Client: What surface does my nanobody cover on its target, a DUF2147 domain-containing protein from Bacteroidota?

The target sequence is: MKYILTSIFLMLTIGIHAQSVTGKWQTIDDETGKVRSVVEIYSDNGKVFGKIIEITDKSRQDRVCEACTGSNKDKPILGMVIIKDLEKDDDEWEDGTILDPESGKVYKCYITLEETNKLKVRGFIGFSLLGRTQYWTRVQ

The starting nanobody is: QVQLVESGGGLVQPGRSLRLSCAASGYISSSYDIAWYRQAPGKQRELVASIISGTNTEYADSVKGRFTISRDNGKNTVYLQMNSLKPEDTAVYYCNVDGDRYWGQGTQVTVSS

The two are predicted to dock like this:
Amino acid sequence: MKYILTSIFLMLTIGIHAQSVTGKWQTIDDETGKVRSVVEIYSDNGKVFGKIIEITDKSRQDRVCEACTGSNKDKPILGMVIIKDLEKDDDEWEDGTILDPESGKVYKCYITLEETNKLKVRGFIGFSLLGRTQYWTRVQ
Amino acid sequence: QVQLVESGGGLVQPGRSLRLSCAASGYISSSYDIAWYRQAPGKQRELVASIISGTNTEYADSVKGRFTISRDNGKNTVYLQMNSLKPEDTAVYYCNVDGDRYWGQGTQVTVSS
Repeated sequence: MKYILTSIFLMLTIGIHAQSVTGKWQTIDDETGKVRSVVEIYSDNGKVFGKIIEITDKSRQDRVCEACTGSNKDKPILGMVIIKDLEKDDDEWEDGTILDPESGKVYKCYITLEETNKLKVRGFIGFSLLGRTQYWTRVQ
Repeated sequence: QVQLVESGGGLVQPGRSLRLSCAASGYISSSYDIAWYRQAPGKQRELVASIISGTNTEYADSVKGRFTISRDNGKNTVYLQMNSLKPEDTAVYYCNVDGDRYWGQGTQVTVSS
């Protein structure tokens, strides 16, 4: 009986690490519903970012962000950091932005881990807080 | 590019119903939030109804229980069913997709005896 209590305590200290938003995530194409890309979500200096590391359609590997403004104008979409400056607040990563390379628009963004392998990605704008929601799946 | 065209507005008596339609020229992904706004003369545009995250409907308190937002994926069309209309529902109604990105030009609804 006494050995069970010791094992339970050890398991509690180990089990807190598995629920991060960081990692590789498959994104969808809003028009087709099919996997469009892989985004790597990572931490840097206490903030969370996302970079396109793979584009599924091989014919689109060399596309640039023609619709972007500023420093992203005409830059390659592959390798672009599209999620910036998310900050963790309870179970959400919020107060950041997401760029849509197709439209060049930048949305306010939050993300939540709905399930271990299911990420809610919400981009929005204006007083209504309306915009767009996608669900990304973790690359295994 | 998505173009939005509203229709179905008109002049009706209080207590009657209207159904607004919003036809889109391009595909409206289930990822896009969809909304109806209205603007009465001299007032700010206000959110009336929305579909958020593809499934969650929300309504302004003033229309809750009377208005229903819906979409027909097969026809690429968004609807606002407006029942039990009141004079205070008089406004230009606008269809909206993807936040501030896509707007229609509006359709007039006038509720008057």

Consultant: It covers several strands and their neighbouring loops. The target's strands offer the positively charged Lys105, Arg122 and Arg132, along with Tyr107 and Thr133. One loop carries the acidic Asp30 and Glu31, and another the hydrophobic Ile125 and Leu130, followed by Gly131. Numbering runs sequentially along each chain, without an antibody scheme. Every structure and outcome here comes from computation, with no affinity measured.

Client: With the starting design as the reference, does swapping the binder's Tyr32 to Glu lose or gain affinity?

Consultant: It is predicted to lose a great deal. In CDR1, Tyr32 rests against the target's Asp30 and Arg132, whereas the variant has no reliable placement. Glutamate might seem a partner for the arginine, but it removes the ring and brings negative charge near Asp30, either of which could hurt.

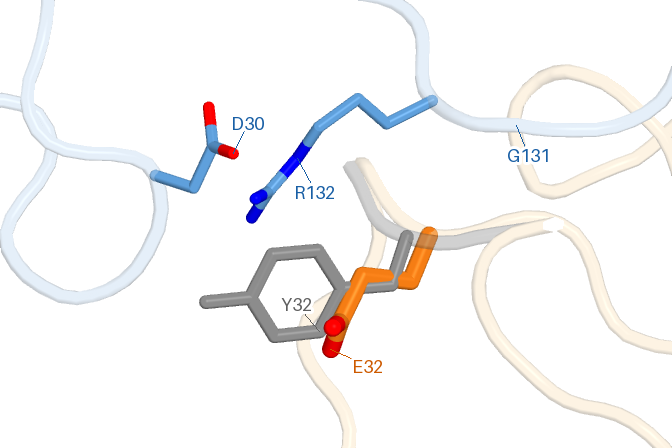
Tyr32 to Glu near the target's Asp30 and Arg132, with the old side chain gray, the new one orange and target residues blue. Here and below, any dashes link polar atoms that lie close in one sampled model; only those that persist from model to model count as bonds in the text.

Client: Does binding get worse or better with Asp33 to Leu?

Consultant: Much worse, by the prediction. This CDR1 aspartate forms a salt bridge with the target's Arg122, lies against Leu130 and Gly131, and hydrogen bonds to the Gly131 backbone through both its side chain and its own backbone. With leucine, the binder's position becomes uncertain. I infer that a hydrophobic group cannot replace the carboxylate's polar contacts.

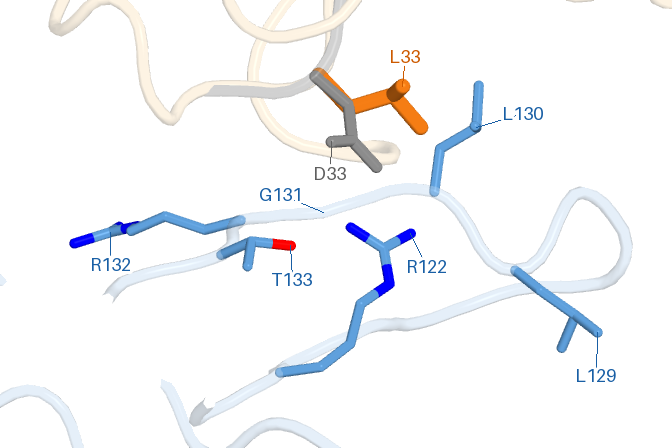
Asp33 to Leu, laid onto the earlier pose near the target's Arg122, Leu130 and Gly131.

Client: What is the expected affinity change for Asp98 to Gly?

Consultant: An increase, so this variant becomes the reference. In CDR3, Asp98 has a hydrogen bond to the target's Tyr107 and a salt bridge with Arg132. Glycine gives those up and only grazes Gly131, while the binder's Ser50 loses touch with Leu130. The contacts don't explain the gain; perhaps the loop settles better without a side chain here.

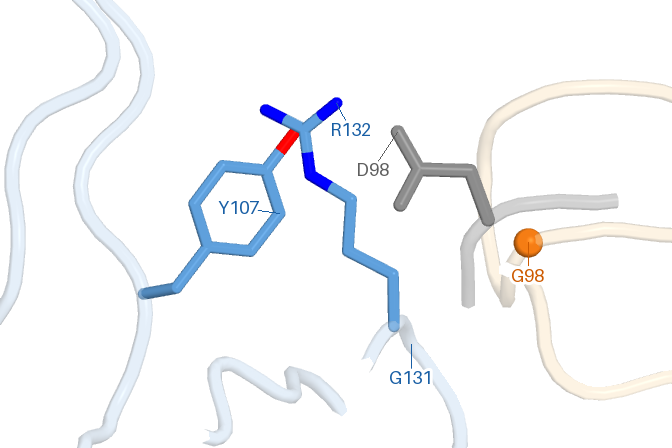
Asp98 to Gly beside the target's Tyr107, Gly131 and Arg132.

Client: Does Tyr32 to Phe sacrifice binding strength?

Consultant: No, predicted strength is about preserved, and the reference stays. Tyr32 now leans on the target's Arg132, and phenylalanine touches both Arg132 and Asp30. Taken with the glutamate result, this suggests the hydroxyl is dispensable while the ring, a good surface for an arginine to lie against, is useful.

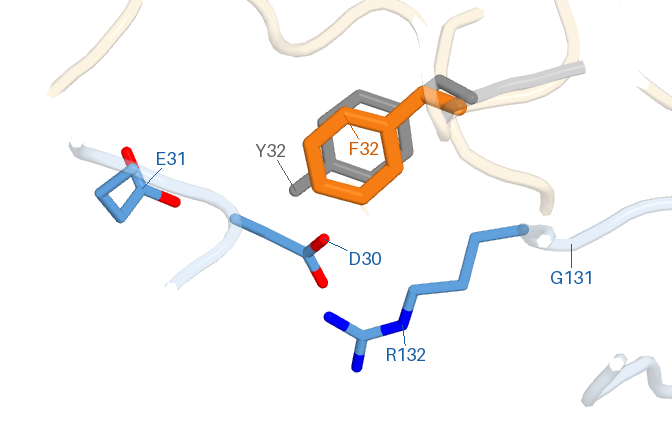
Tyr32 to Phe beside the target's Asp30 and Arg132.

Client: What's the likely effect of Asp33 to Gly?

Consultant: Likely a large loss in binding, with no dependable model of the complex. Glycine could in principle keep the backbone hydrogen bond to the target's Gly131, but it has nothing to offer Arg122. Leucine's shape alone is therefore unlikely to explain the earlier loss.

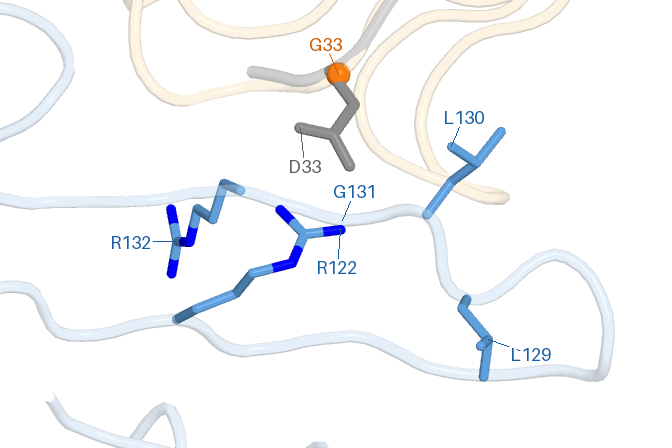
Asp33 to Gly, laid onto the earlier pose near the target's Arg122 and Gly131.

Client: Consider Ser31 to Ile. Does it raise, lower or preserve binding?

Consultant: It lowers predicted binding. In CDR1, the Ser31 side chain hydrogen bonds to the target's Asp30 and to the backbone of Thr133. Isoleucine keeps the separate backbone-to-backbone bond with Thr133 but merely touches Asp30. The binder's Ser29 also stops resting against Asp30, although Ser50 regains Leu130. The missing hydroxyl is the probable cost.

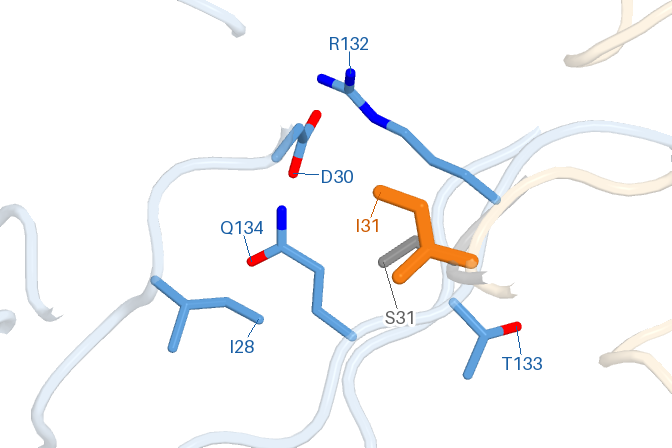
Ser31 to Ile near the target's Asp30 and Thr133.

Client: Does the Ser31 to Leu variant lose or gain affinity against the reference?

Consultant: It loses affinity in the prediction. Leucine keeps the backbone pairing with the target's Thr133 and lies against Thr133 and Tyr135. Serine's side-chain hydrogen bonds are gone, and the binder's Ser29 again stops leaning on Asp30. Added hydrophobic contact apparently doesn't repay those losses.

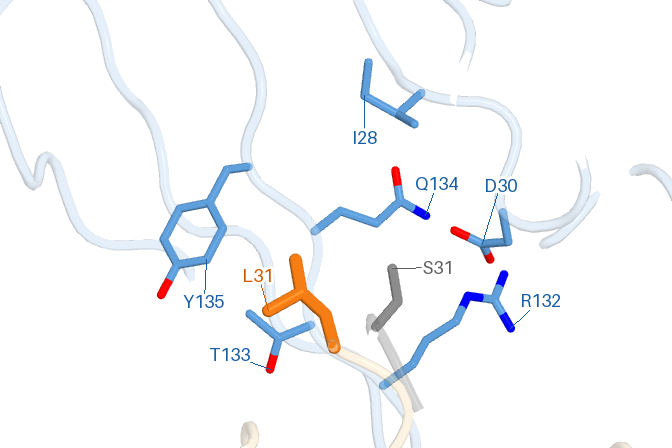
Ser31 to Leu near the target's Asp30, Thr133 and Tyr135.

Client: Is binding worse or better with Ile52 to Lys?

Consultant: Most likely neither, so the reference keeps isoleucine. This CDR2 residue touches the target's Leu130. Lysine does too, presumably with its long hydrocarbon stem, and adds a hydrogen bond to the Ser128 backbone, while the binder's Tyr32 gains one to Arg132. Extra hydrogen bonds need not bring a net benefit, perhaps because water already satisfies those groups.

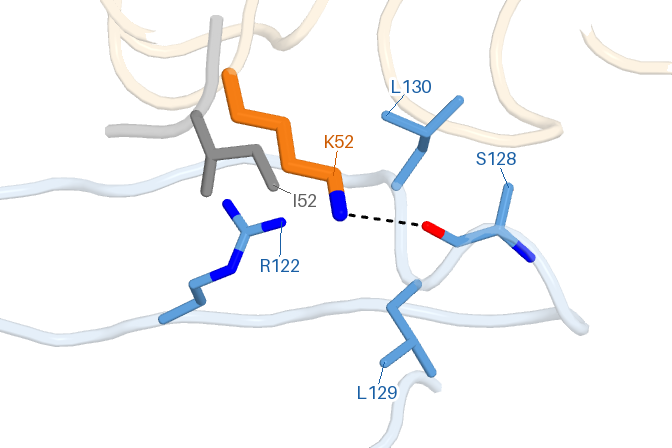
Ile52 to Lys beside the target's Ser128 and Leu130.

Client: What affinity change is expected for Gly98 to Ala?

Consultant: A decrease. Both residues just brush the target's Gly131, so the contacts offer no explanation. Since glycine does better than both aspartate and alanine, CDR3 may need either very little bulk here or a backbone bend that glycine adopts more easily.

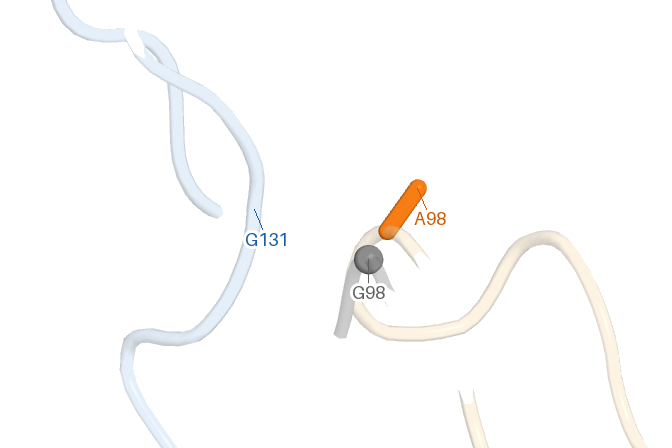
Gly98 to Ala near the target's Gly131.

Client: Does Ser31 to Tyr give up binding strength?

Consultant: Yes, the prediction has it weaker. The ring lies against the target's Thr133 and Tyr135, but all of serine's hydrogen bonds disappear, including the backbone pairing with Thr133. The binder's Ser29 also stops resting on Asp30. Tyrosine's hydroxyl is presumably too far from the backbone to do the same job.

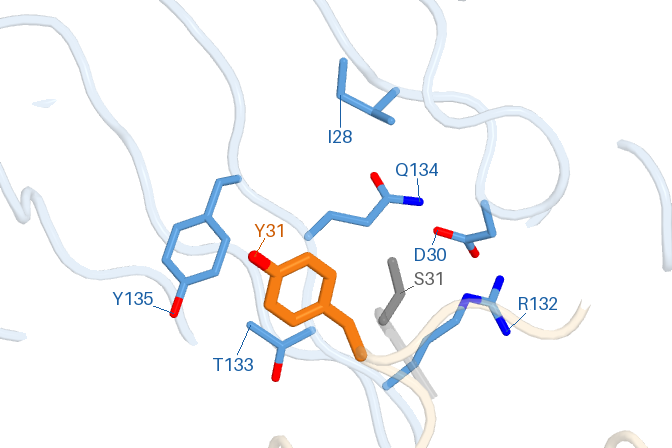
Ser31 to Tyr near the target's Asp30, Thr133 and Tyr135.

Client: What is Asp33 to Ser likely to do?

Consultant: It likely weakens binding sharply, and the nanobody can no longer be placed with confidence. Serine can hydrogen bond, but it is shorter than aspartate and cannot form the salt bridge with the target's Arg122. Polarity alone seems insufficient.

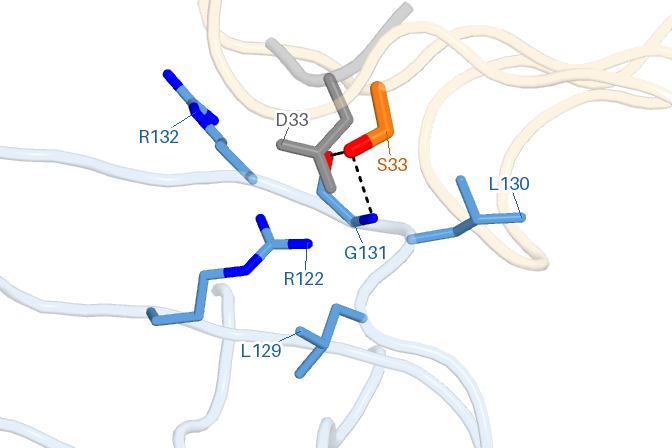
Asp33 to Ser near the target's Arg122, Leu130 and Gly131.

Client: Take Ser31 to Asn. Is binding raised, lowered or preserved?

Consultant: Lowered, as modelled. Asparagine keeps serine's hydrogen bonds with the target's Thr133 backbone and rests against that residue, but loses the bond to Asp30. Every replacement so far at this position lacks that bond, which suggests that serine's small hydroxyl suits the site by reaching both partners.

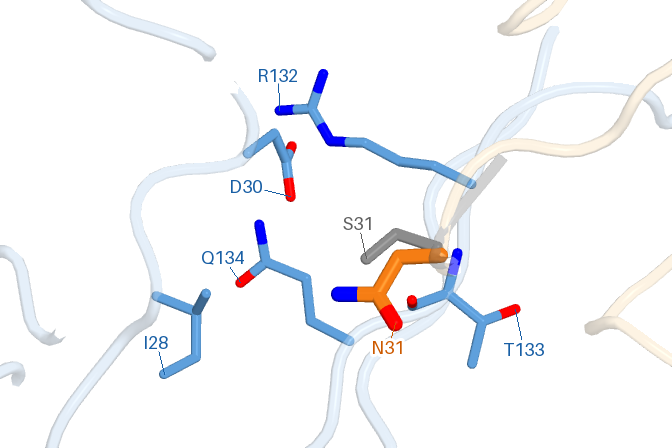
Ser31 to Asn near the target's Asp30 and Thr133.

Client: Is affinity lost or gained with Asp33 to Val?

Consultant: The predicted loss is large, and no trustworthy binding arrangement emerges. Valine is close to aspartate in size and might seem suited to the target's Leu130. Its side chain, though, can neither pair with Arg122 nor hydrogen bond to Gly131, so similar size appears to count for little.

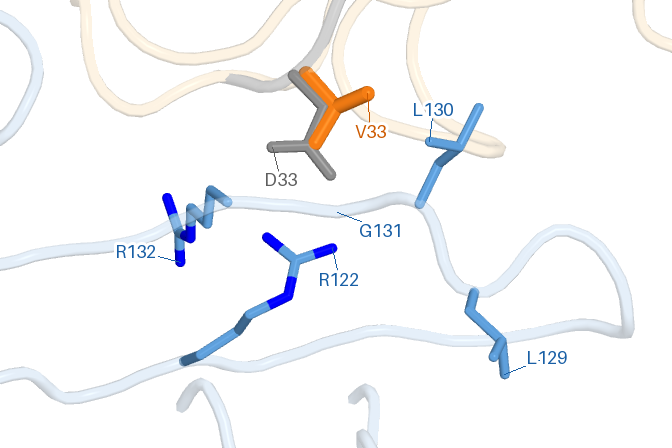
Asp33 to Val, laid onto the earlier pose near the target's Arg122, Leu130 and Gly131.

Client: Does Asp33 to Pro make binding worse or better?

Consultant: Far worse, most likely, with the docking left unresolved. Besides removing the charge that faces the target's Arg122, proline lacks the backbone NH and restricts the chain's shape, which could disturb the pairing with Gly131. The missing carboxylate may be reason enough, given the other swaps here.

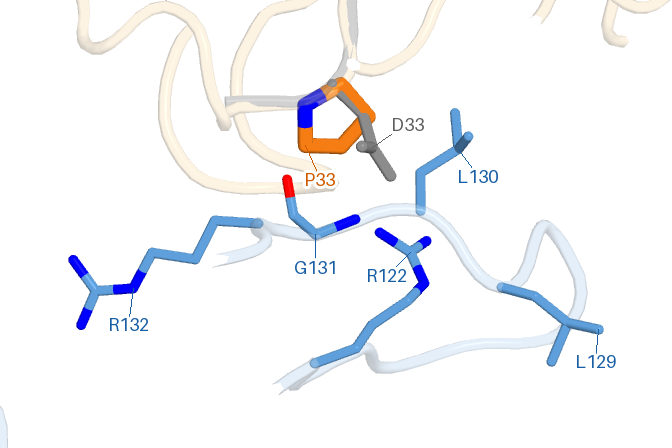
Asp33 to Pro, laid onto the earlier pose near the target's Arg122 and Gly131.

Client: How is affinity expected to change with Ser53 to Ile?

Consultant: It is expected to increase, and this variant, which retains Gly98, becomes the reference. In CDR2, Ser53 hydrogen bonds to the target's Thr133. Isoleucine bonds to Thr133 through its backbone instead and nestles its side chain against the threonine, while the backbone of the binder's Gly54 gains a hydrogen bond to Lys120. The likely benefit is added nonpolar contact without giving up a polar link.

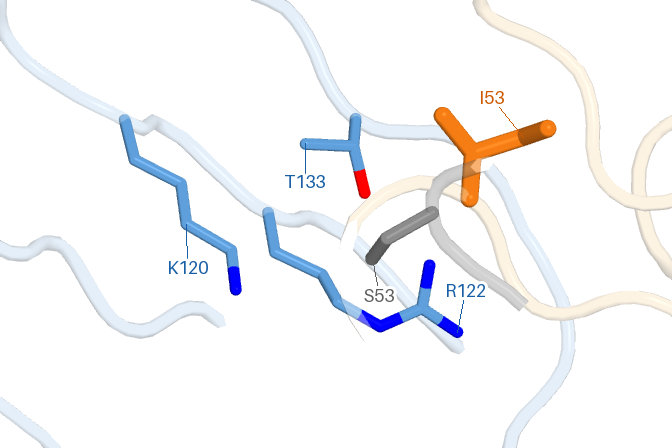
Ser53 to Ile beside the target's Lys120, Arg122 and Thr133.

Client: On this reference, does Asp33 to Ser sacrifice binding strength?

Consultant: Yes, predicted strength drops steeply, and the binder's placement is again unreliable. The reference still has Asp33 engaging the target's Arg122, Leu130 and Gly131. The new CDR2 contacts apparently cannot make up for removing its carboxylate.

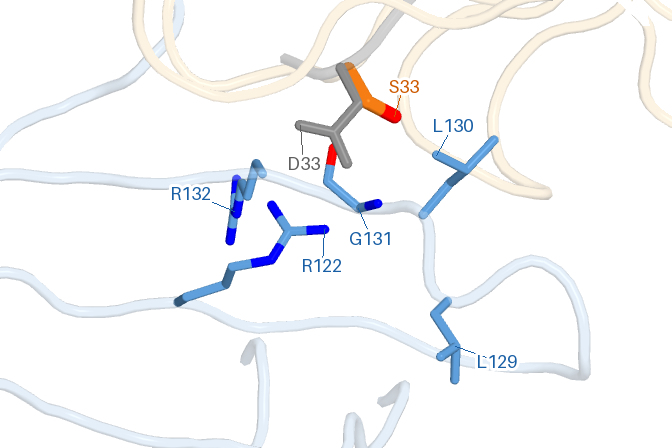
Asp33 to Ser, laid onto the Ile53 design's pose near the target's Arg122 and Gly131.

Client: What's the likely effect of Gly99 to Ala?

Consultant: Likely a gain in binding, and Ala99 joins Gly98 and Ile53 in the reference. Gly99, in CDR3, only skims the target's Leu130 and Gly131, whereas alanine sits against Ile125 and Leu130. Elsewhere, the binder's Ser29 gains a hydrogen bond to Asp30, and its Arg101 a salt bridge with Glu31. The methyl group plausibly fills a small hydrophobic gap, though those more distant contacts may contribute. The same swap has opposite effects at neighbouring positions 98 and 99.

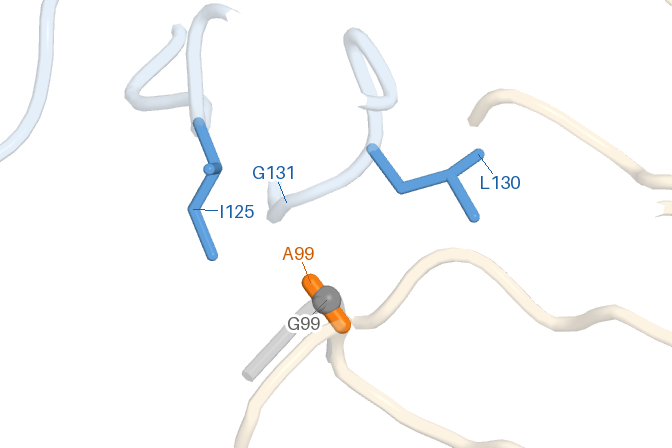
Gly99 to Ala beside the target's Ile125, Leu130 and Gly131.

Client: Consider Asp33 to Phe. Does it raise, lower or preserve binding?

Consultant: It lowers predicted binding greatly, leaving no credible placement. An aromatic ring can lie against an arginine, but it cannot reproduce aspartate's salt bridge with the target's Arg122 or its side-chain hydrogen bond to Gly131. Its bulk may also crowd the site.

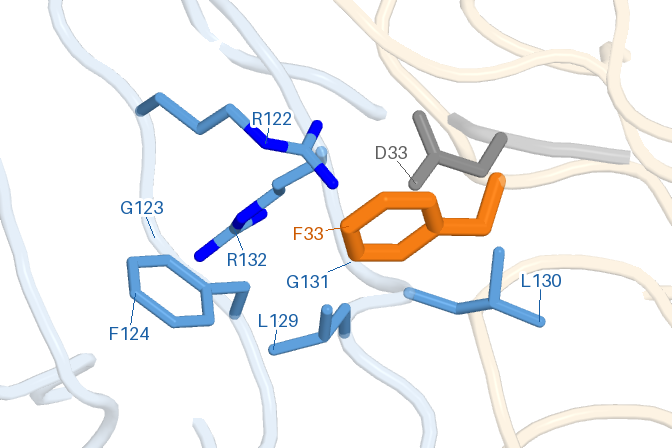
Asp33 to Phe, laid onto the earlier pose near the target's Arg122, Leu130 and Gly131.

Client: Which design comes out best overall?

Consultant: The one carrying Ser53 to Ile, Asp98 to Gly and Gly99 to Ala. It is predicted to bind far better than the start, with a confidently modelled interface.

Its sequence is: QVQLVESGGGLVQPGRSLRLSCAASGYISSSYDIAWYRQAPGKQRELVASIIIGTNTEYADSVKGRFTISRDNGKNTVYLQMNSLKPEDTAVYYCNVGADRYWGQGTQVTVSS

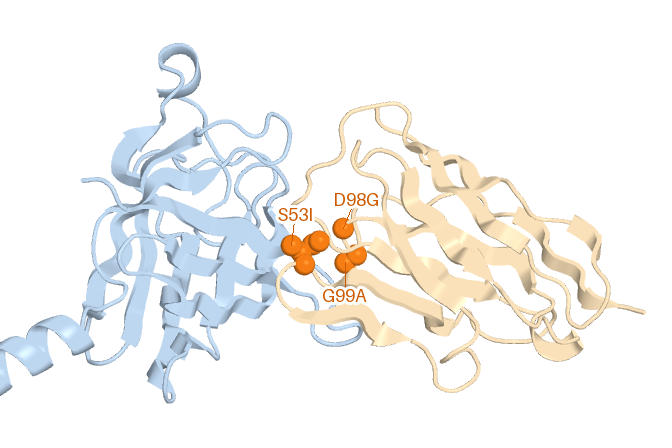
The whole final complex, with the target pale blue, the binder pale orange and the side chains that differ from the start shown as orange spheres.

Client: What does this target want from a binder?

Consultant: Above all, the predictions favor aspartate at binder position 33, facing the target's Arg122 and Gly131. They favor serine at 31 to link Asp30 and Thr133, and an aromatic ring at 32 against Arg132. Around that CDR1 core, they prefer isoleucine at 53 against Thr133, glycine at 98, and alanine at 99 against Ile125 and Leu130. Position 52 accepts isoleucine or lysine. In the final model, the binder's Asp100 also engages Lys105 and Tyr107, and its Arg101 pairs with Glu31, although no swap tests either.

The predictions argue against uncharged residues at 33, larger ones at 31, glutamate at 32, and aspartate or even alanine at 98. They favor adding nonpolar contact where it leaves the polar links of CDR1 intact.